Side-chain replacements in a nanobody against a bacterial DUF3820 family protein

The target was a bacterial protein of the DUF3820 family, or possibly one domain of it: MSHDTFNPCIESFGDPGELLELATARMPFGKYQGSLLIDLPEPYVVWFANNGFPDGKLGMMLQTVHTIKVNGLEYLFEPLRKWKG

The starting binder was a nanobody (VHH) of 121 residues: EVQLLESGGGEVQPGGSLRLSCAASGFTFSSYYMSWYRQAPGKQREWVSTISTSGGTDYAESVKGRFTISRDNAKNTLYLQMSSLRAEDTAVYYCAALSGRSTVGGYPDYWGQGTLVTVKP

Co-folded model of the target and the binder:
Amino acid sequence: MSHDTFNPCIESFGDPGELLELATARMPFGKYQGSLLIDLPEPYVVWFANNGFPDGKLGMMLQTVHTIKVNGLEYLFEPLRKWKG
Amino acid sequence: EVQLLESGGGEVQPGGSLRLSCAASGFTFSSYYMSWYRQAPGKQREWVSTISTSGGTDYAESVKGRFTISRDNAKNTLYLQMSSLRAEDTAVYYCAALSGRSTVGGYPDYWGQGTLVTVKP
């Protein structure tokens, strides 16, 4: 049962380029415009889950951040934060 | 072609009310997050409110409790009901649309031209 309906955001963790992109992406609008997506407060990210993630790349990245935060996996961001100047 | 056209701006006394509208065309309105932004003279544009595709709403702290965002997907129209207006609400108000589909980072896909709201003493 592993195809397009499987959680593709989890598979993105294995791609260094996509992890770096996730760690550097900034919120383009709204209350936290300009903040890193990985720094968004969990309640705000949960708000997107409850109200529908945006389509496209932003939505996929927000879904990944949501999954990481709600499963207590924020330690996955620690190496990426150190590489950001 | 995409168009967002704001209307409903004008002069109002402090404590007054206005209702802004944004007529949308050229895209599937119901599929877009819609937002209001504003820009006061000499200041940076700031976010005011967002409504999701499912009708969920969020507001800047400075307007919470005074402004209400809504949408009518059948009419392709976004609204902002403004109440208890203050001098600091004086600004050009912009309608913006965001799908998250853009390959270019970090901002709404489409913007209107704006409508002026002036709160005078």

The site on the target comprised a loop running from Arg26 to Gly34, a helical surface bearing Tyr44, Trp47, Phe48 and Asn51, and a loop from Gly52 to Gly56 that led into the helical residues Lys57, Leu58 and Met61. Residues are numbered sequentially along each chain, without an antibody numbering scheme. All structures and binding effects described here were predicted by computation, and none was measured. Each variant was made from, and compared with, the working design, meaning the best design up to that point.

1. D58S, in CDR2 of the binder, was predicted to destabilize the complex. The replacement removed a negative charge and left a short hydroxyl side chain. Neither the starting nanobody nor this variant could be placed on the target with confidence, so no particular contact could account for the loss. The starting sequence remained the working design.

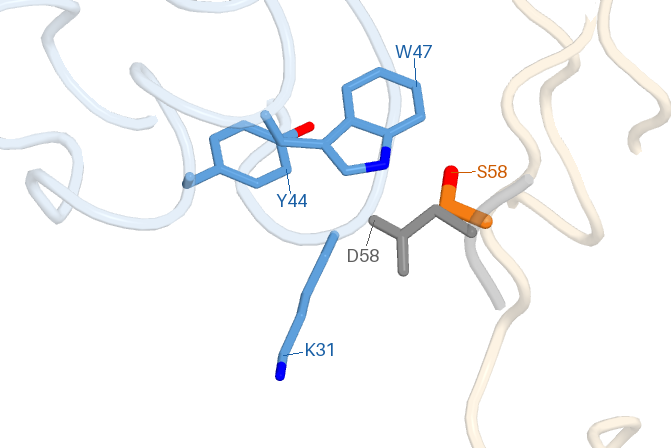
The D58S replacement, with the old side chain in gray, the new one in orange, and target Lys31, Tyr44 and Trp47 in blue. Throughout, dashed lines are the polar contacts of just the one model drawn; the text goes by what most predictions agree on, which may be fewer bonds.

2. The double replacement S52N/S99M was also predicted to destabilize the complex, and was dropped. It exchanged small serines for an amide in CDR2 and a long, nonpolar thioether in CDR3. The binding geometry was uncertain both before and after, and the effect could not be assigned to either position.

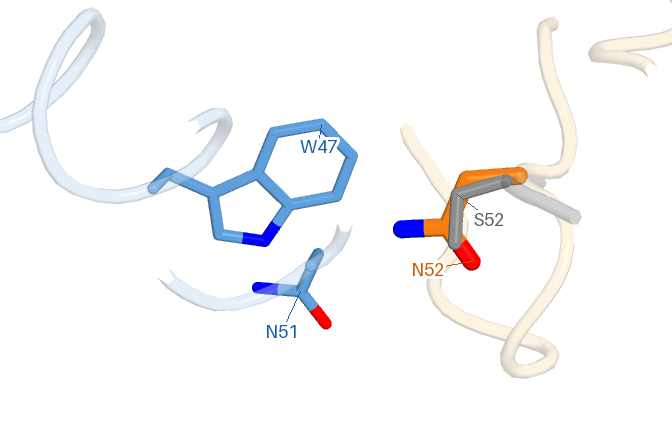
The S52N replacement beside target Trp47 and Asn51.

3. T57M left the predicted stability of the complex essentially unchanged. A flexible methionine took the place of a branched, polar threonine in CDR2, but the nanobody still had no well-defined position on the target. Thr57 was retained.

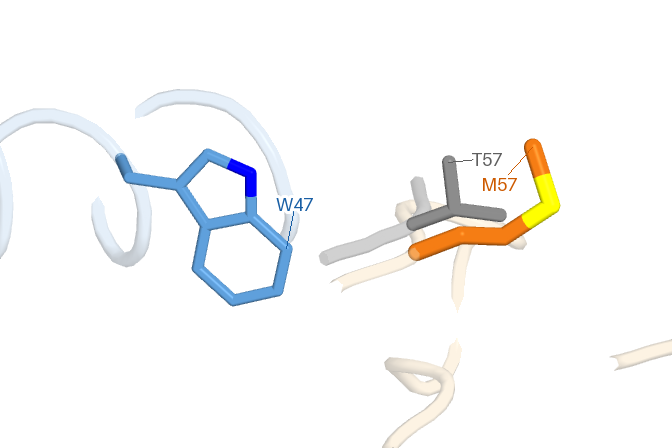
The T57M replacement, shown with target Trp47.

4. Y107K, in CDR3, made no appreciable difference to predicted stability. Although an aromatic ring gave way to a positively charged chain, the binding mode stayed unresolved and offered no reliable contacts to compare. The working design kept its tyrosine.

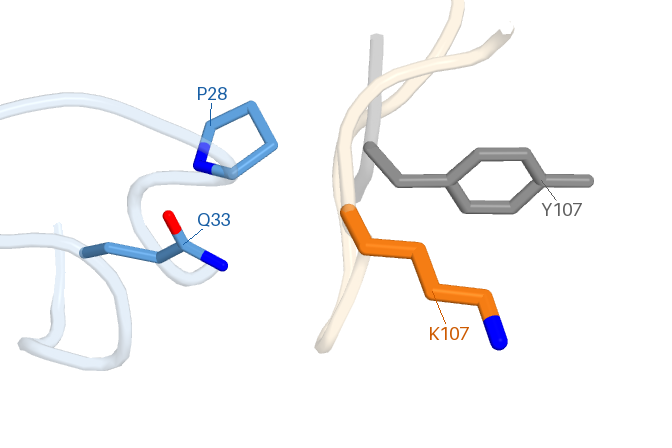
The Y107K replacement near target Pro28 and Gln33.

5. L98T was predicted to stabilize the complex. With leucine at this position near the start of CDR3, the nanobody had lacked a dependable placement; with threonine it acquired one, in which the new side chain lay against target Pro28 and Phe29. Threonine is shorter than leucine yet still offers a methyl group to nonpolar rings, and it may have allowed a closer approach to this target loop. The variant became the working design.

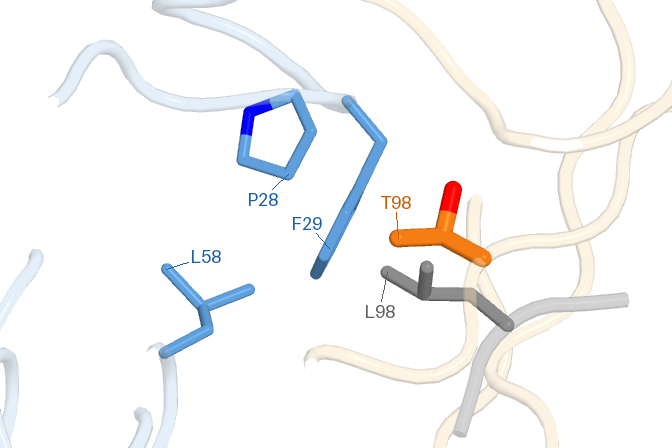
The L98T replacement among target Pro28, Phe29 and Leu58.

6. T98F, at the same position, was predicted to destabilize the complex. Phenylalanine preserved the contacts with target Pro28 and Phe29 and extended to target Leu58, so reaching more of the target did not ensure a better fit. Since both leucine and phenylalanine fared worse than threonine, the space probably suited a compact residue, although the hydroxyl group may also have mattered. Thr98 stayed.

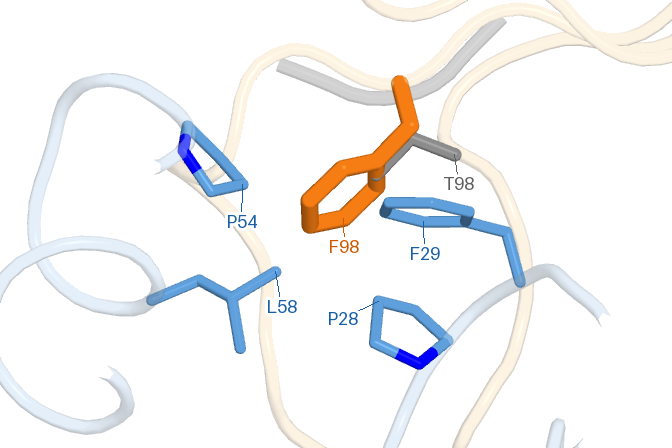
The T98F replacement with target Pro28, Phe29, Pro54 and Leu58.

7. For S52N/S54Y, both in CDR2, the prediction was a less stable complex. Binder Ser52 had only grazed target Asn51, while Ser54 had formed a hydrogen bond to that residue's backbone. In the variant, Asn52 supplied such a bond and Tyr54 rested against target Gly52. The larger pair may have fitted less well around the end of the target helix, but their separate effects were unknown. Both serines were kept.

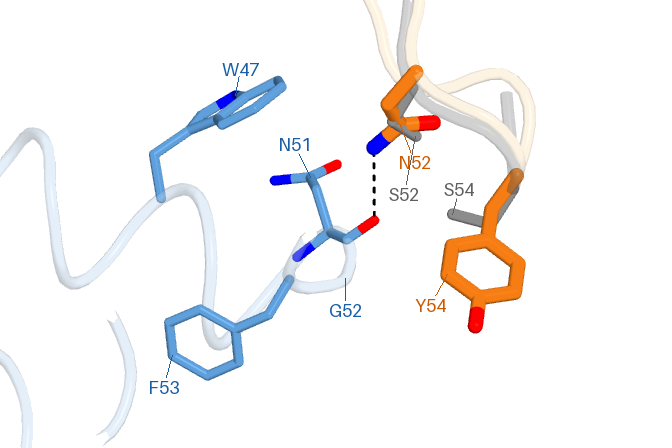
The S52N/S54Y replacements alongside target Trp47, Asn51, Gly52 and Phe53.

8. D58L/G106T was predicted to stabilize the complex greatly. In CDR2, Asp58 had lain against target Trp47, whereas leucine contacted both Trp47 and Tyr44 of the target. A hydrocarbon plausibly suited these rings better than a carboxylate, which is costly to remove from water. In CDR3, Thr106 preserved the backbone hydrogen bond that glycine had made to target Gln33 and added packing against target Arg26. Elsewhere, binder Ser99 gained a main-chain hydrogen bond with target Asp55, and Thr98 lost its contact with target Pro28. Neither replacement could be credited alone, and both entered the working design.

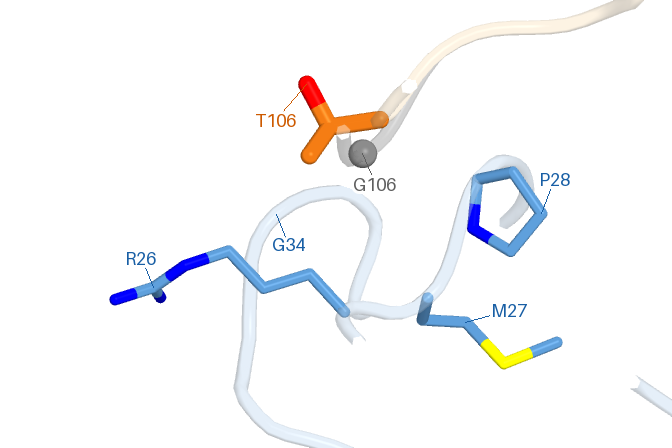
The G106T replacement with target Arg26, Met27, Pro28 and Gly34.

9. L58V/P108Y was predicted to destabilize the complex severely. Binder Leu58 had covered target Tyr44 and Trp47, and Pro108 in CDR3 had lightly brushed target Pro28, Phe29 and Gln33. The variant could no longer be positioned reliably. Valine may have been too short for the aromatic patch, or tyrosine too bulky or too unlike proline to preserve the loop's shape. Neither was adopted.

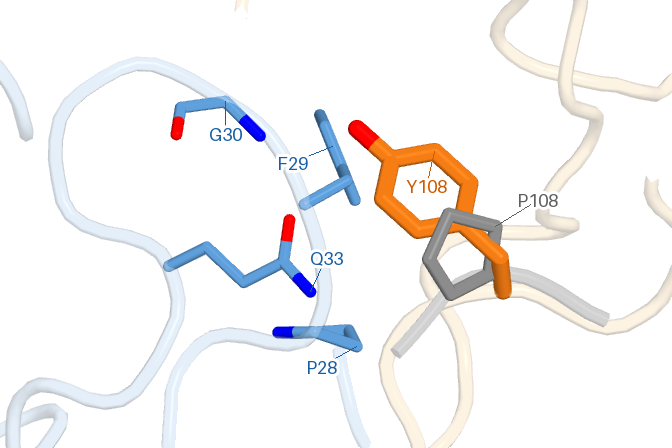
The P108Y replacement, with the variant superimposed on the earlier design's pose, beside target Pro28, Phe29, Gly30 and Gln33.

10. G105I/Y107T, in CDR3, had a destabilizing predicted effect. Ile105, like the glycine before it, made only marginal contact with target Pro28. Thr107 formed a main-chain hydrogen bond with that proline, where tyrosine had merely skirted it and target Gln33. Binder Thr103 also gained packing against target Ala25 and Leu58 and a main-chain bond with target Arg26. However, target Asp55 lost its backbone bond with binder Ser99, along with its packing and salt bridge with binder Arg101. The loop appeared to have shifted, giving up more than it gained, and the pair was set aside.

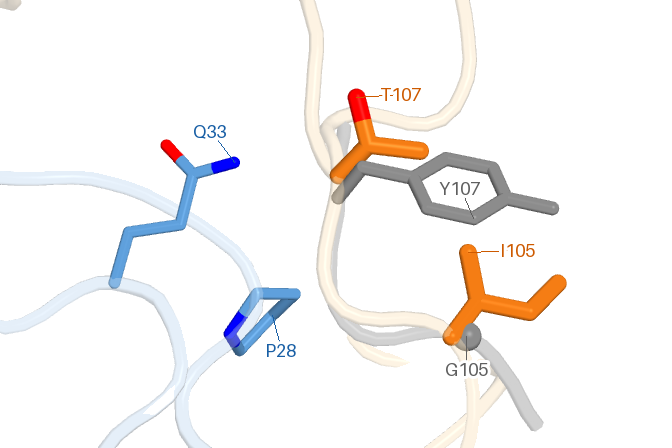
The G105I/Y107T replacements near target Pro28 and Gln33.

11. A large destabilization was predicted for G100K. The backbone of this CDR3 glycine had been hydrogen bonded to the backbone of target Lys57 and Leu58, and with lysine no trustworthy binding mode remained. Such main-chain pairing requires a close approach, which a side chain could have obstructed; the loop may also have needed backbone angles that only glycine adopts readily. Gly100 was retained.

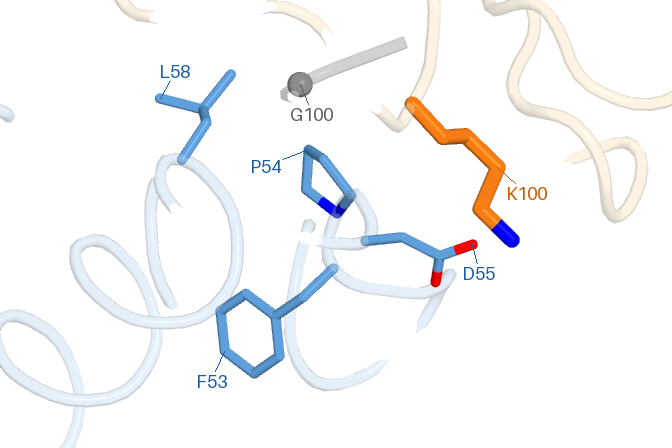
The G100K replacement with target Phe53, Pro54, Asp55 and Leu58.

12. S99I, one residue earlier in CDR3, was predicted to destabilize the complex strongly. Serine had shared a main-chain hydrogen bond with target Asp55, but isoleucine made no persistent contact with the target. Because the lost bond belonged to the backbone, the effect was probably indirect, with the bulky, branched side chain altering the course of the loop. The working design kept Ser99.

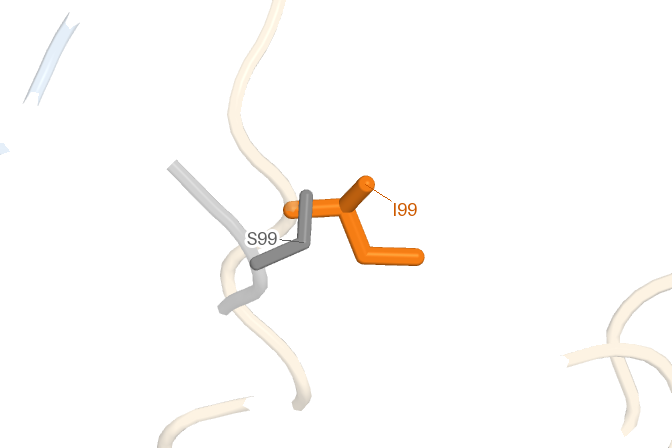
The S99I replacement, with no target residue near enough to be drawn.

13. Y107R was predicted to be roughly neutral for the complex. In place of tyrosine's glancing contacts with target Pro28 and Gln33, arginine made a hydrogen bond between its own backbone and that of Pro28. As in variant 10, the appearance of this bond was not accompanied by a net gain, and the replacement was not carried forward.

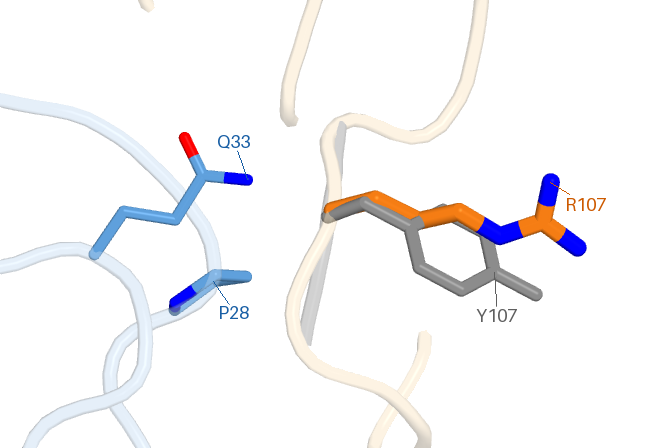
The Y107R replacement beside target Pro28 and Gln33.

14. With G56E, in CDR2, the complex was predicted to be far less stable. The binder's glycine had sat just within reach of target Trp47 and Asn51, and glutamate left the nanobody's placement uncertain. A charged side chain may have crowded the target helix, or the CDR2 turn may have depended on glycine's flexibility. Sparse contact was thus no assurance that a position was free to vary, and the glycine stayed.

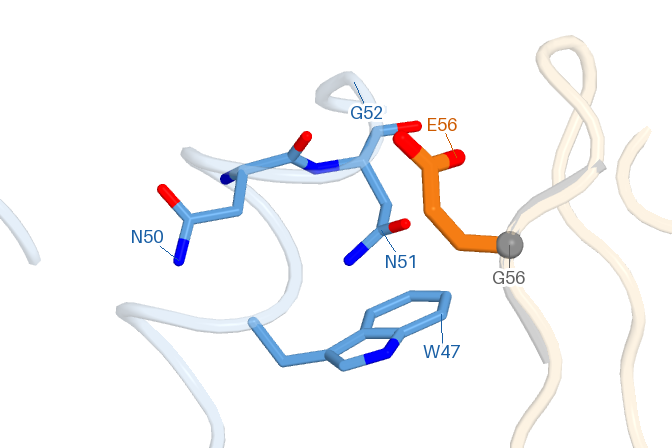
The G56E replacement, with the variant overlaid on the earlier design's pose, near target Trp47, Asn50, Asn51 and Gly52.

15. G100E was predicted to destabilize the complex sharply. Where glycine had paired with the main chain of target Lys57 and Leu58, glutamate gave no reliable arrangement, even though its charge might have been expected to complement that lysine. Opposite charges had now given similar outcomes at binder position 100, which pointed to size or backbone conformation as the likelier constraint. The variant was discarded.

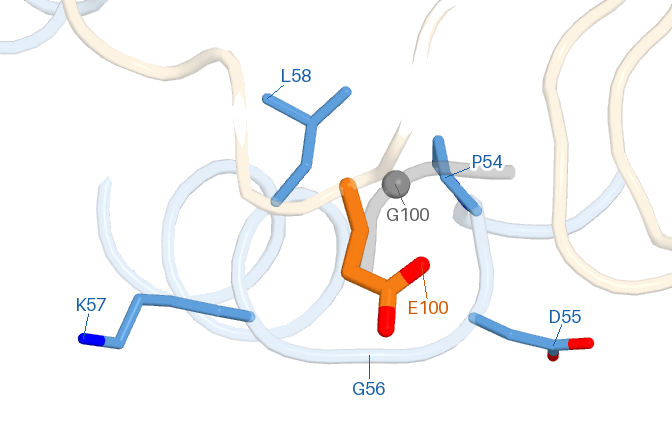
The G100E replacement with target Pro54, Asp55, Gly56, Lys57 and Leu58.

16. G105A/T106G was predicted to be strongly destabilizing. Ala105 did not sustain glycine's faint contact with target Pro28, and Gly106 kept the backbone bond to target Gln33 but gave up the packing against target Arg26. Other losses were scattered across the interface: binder Tyr33 no longer lay against target Trp47, and binder Tyr37 and Ser99 lost their hydrogen bonds to the backbones of target Gly30 and Asp55, respectively. Renewed contact between binder Thr98 and target Pro28 did not compensate. The result was consistent with a useful role for Thr106, but alanine could also have been responsible. Neither replacement was kept.

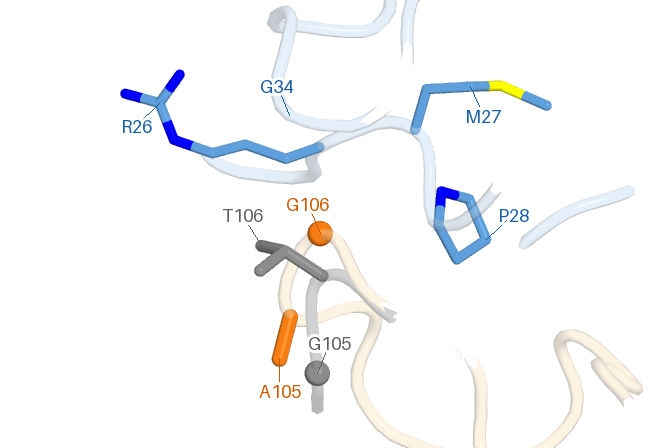
The G105A/T106G replacements with target Arg26, Met27, Pro28 and Gly34.

17. Y107F was predicted to destabilize the complex greatly, and was rejected. Phenylalanine, which lacks only tyrosine's hydroxyl group, remained at the fringe of target Pro28 and Gln33. Elsewhere in CDR3, Arg101 lost its packing against target Asp55. These modest differences did not explain the size of the effect.

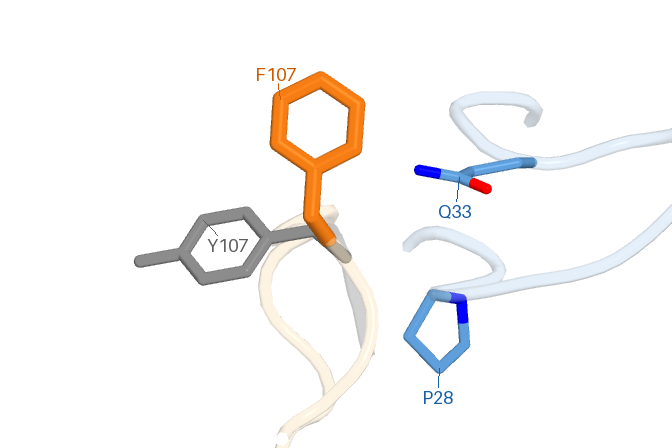
The Y107F replacement near target Pro28 and Gln33.

18. Y107T, on its own, was predicted to stabilize the complex and was taken into the working design. Threonine touched target Pro28 and Gln33 as lightly as tyrosine had, so the contacts offered no reason for the gain. Variant 10 had differed from this one only by G105I, which implicated isoleucine at binder position 105 in that earlier loss, at least in the presence of Thr107.

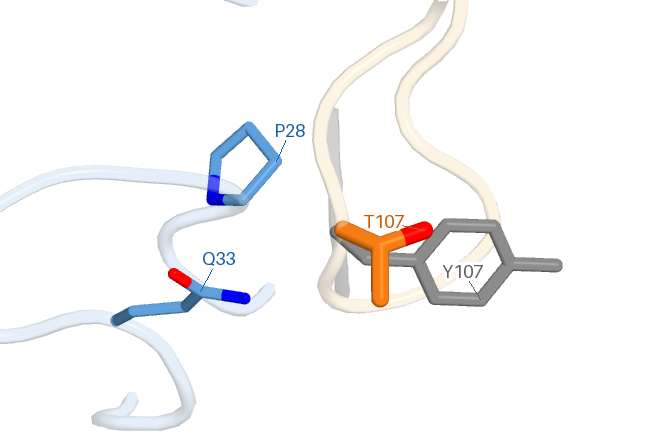
The Y107T replacement, shown with target Pro28 and Gln33.

The best design overall carried D58L/L98T/G106T/Y107T. It had a confidently modelled interface and was predicted to form a far more stable complex than the starting nanobody. Its sequence was: EVQLLESGGGEVQPGGSLRLSCAASGFTFSSYYMSWYRQAPGKQREWVSTISTSGGTLYAESVKGRFTISRDNAKNTLYLQMSSLRAEDTAVYYCAATSGRSTVGTTPDYWGQGTLVTVKP

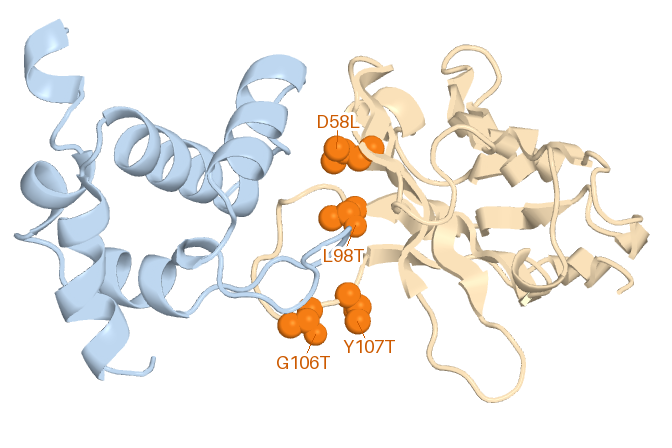
The whole final complex, with the target in pale blue, the binder in pale orange, and the side chains that differ from the start as orange spheres.

The predictions favored a binder that covered the target's aromatic surface with aromatic and aliphatic groups. In the final model, Tyr33 of CDR1 lay against target Phe29, Trp47, Phe48 and Pro54 and was hydrogen bonded to the backbone of target Gly52. Binder Thr50 and Thr98 met target Phe29, and binder Leu58 met target Tyr44 and Trp47. The framework also took part, with Tyr37 bonding to target Gly30 and Gln33 and the binder's own Trp47 resting on target Gly30 and Lys31. Binder positions 33, 37, 47 and 50 were never varied, so their roles were inferred from contacts alone.

Around this surface, the predictions favored small residues wherever the binder approached the target's main chain. Ser52 and Ser54 of CDR2 bonded to the backbone of target Asn51, while Ser99 and Gly100 of CDR3 paired with the backbone of target Asp55, Lys57 and Leu58. Next to them, binder Arg101 formed a salt bridge with target Asp55, and binder Thr103 lay against target Lys57. Threonine was the preferred residue among those tried at binder positions 98 and 107. Binder Thr106, which contacted target Arg26, Gln33 and Gly34, was favored jointly with leucine at binder position 58.

The predictions argued against charged side chains in place of binder Gly56 or Gly100, large hydrophobic residues at positions 98 and 99, isoleucine at 105 alongside Thr107, and phenylalanine at 107. On the whole, they favored compact side chains that added packing while leaving CDR3 paired with the target backbone from Asp55 to Leu58.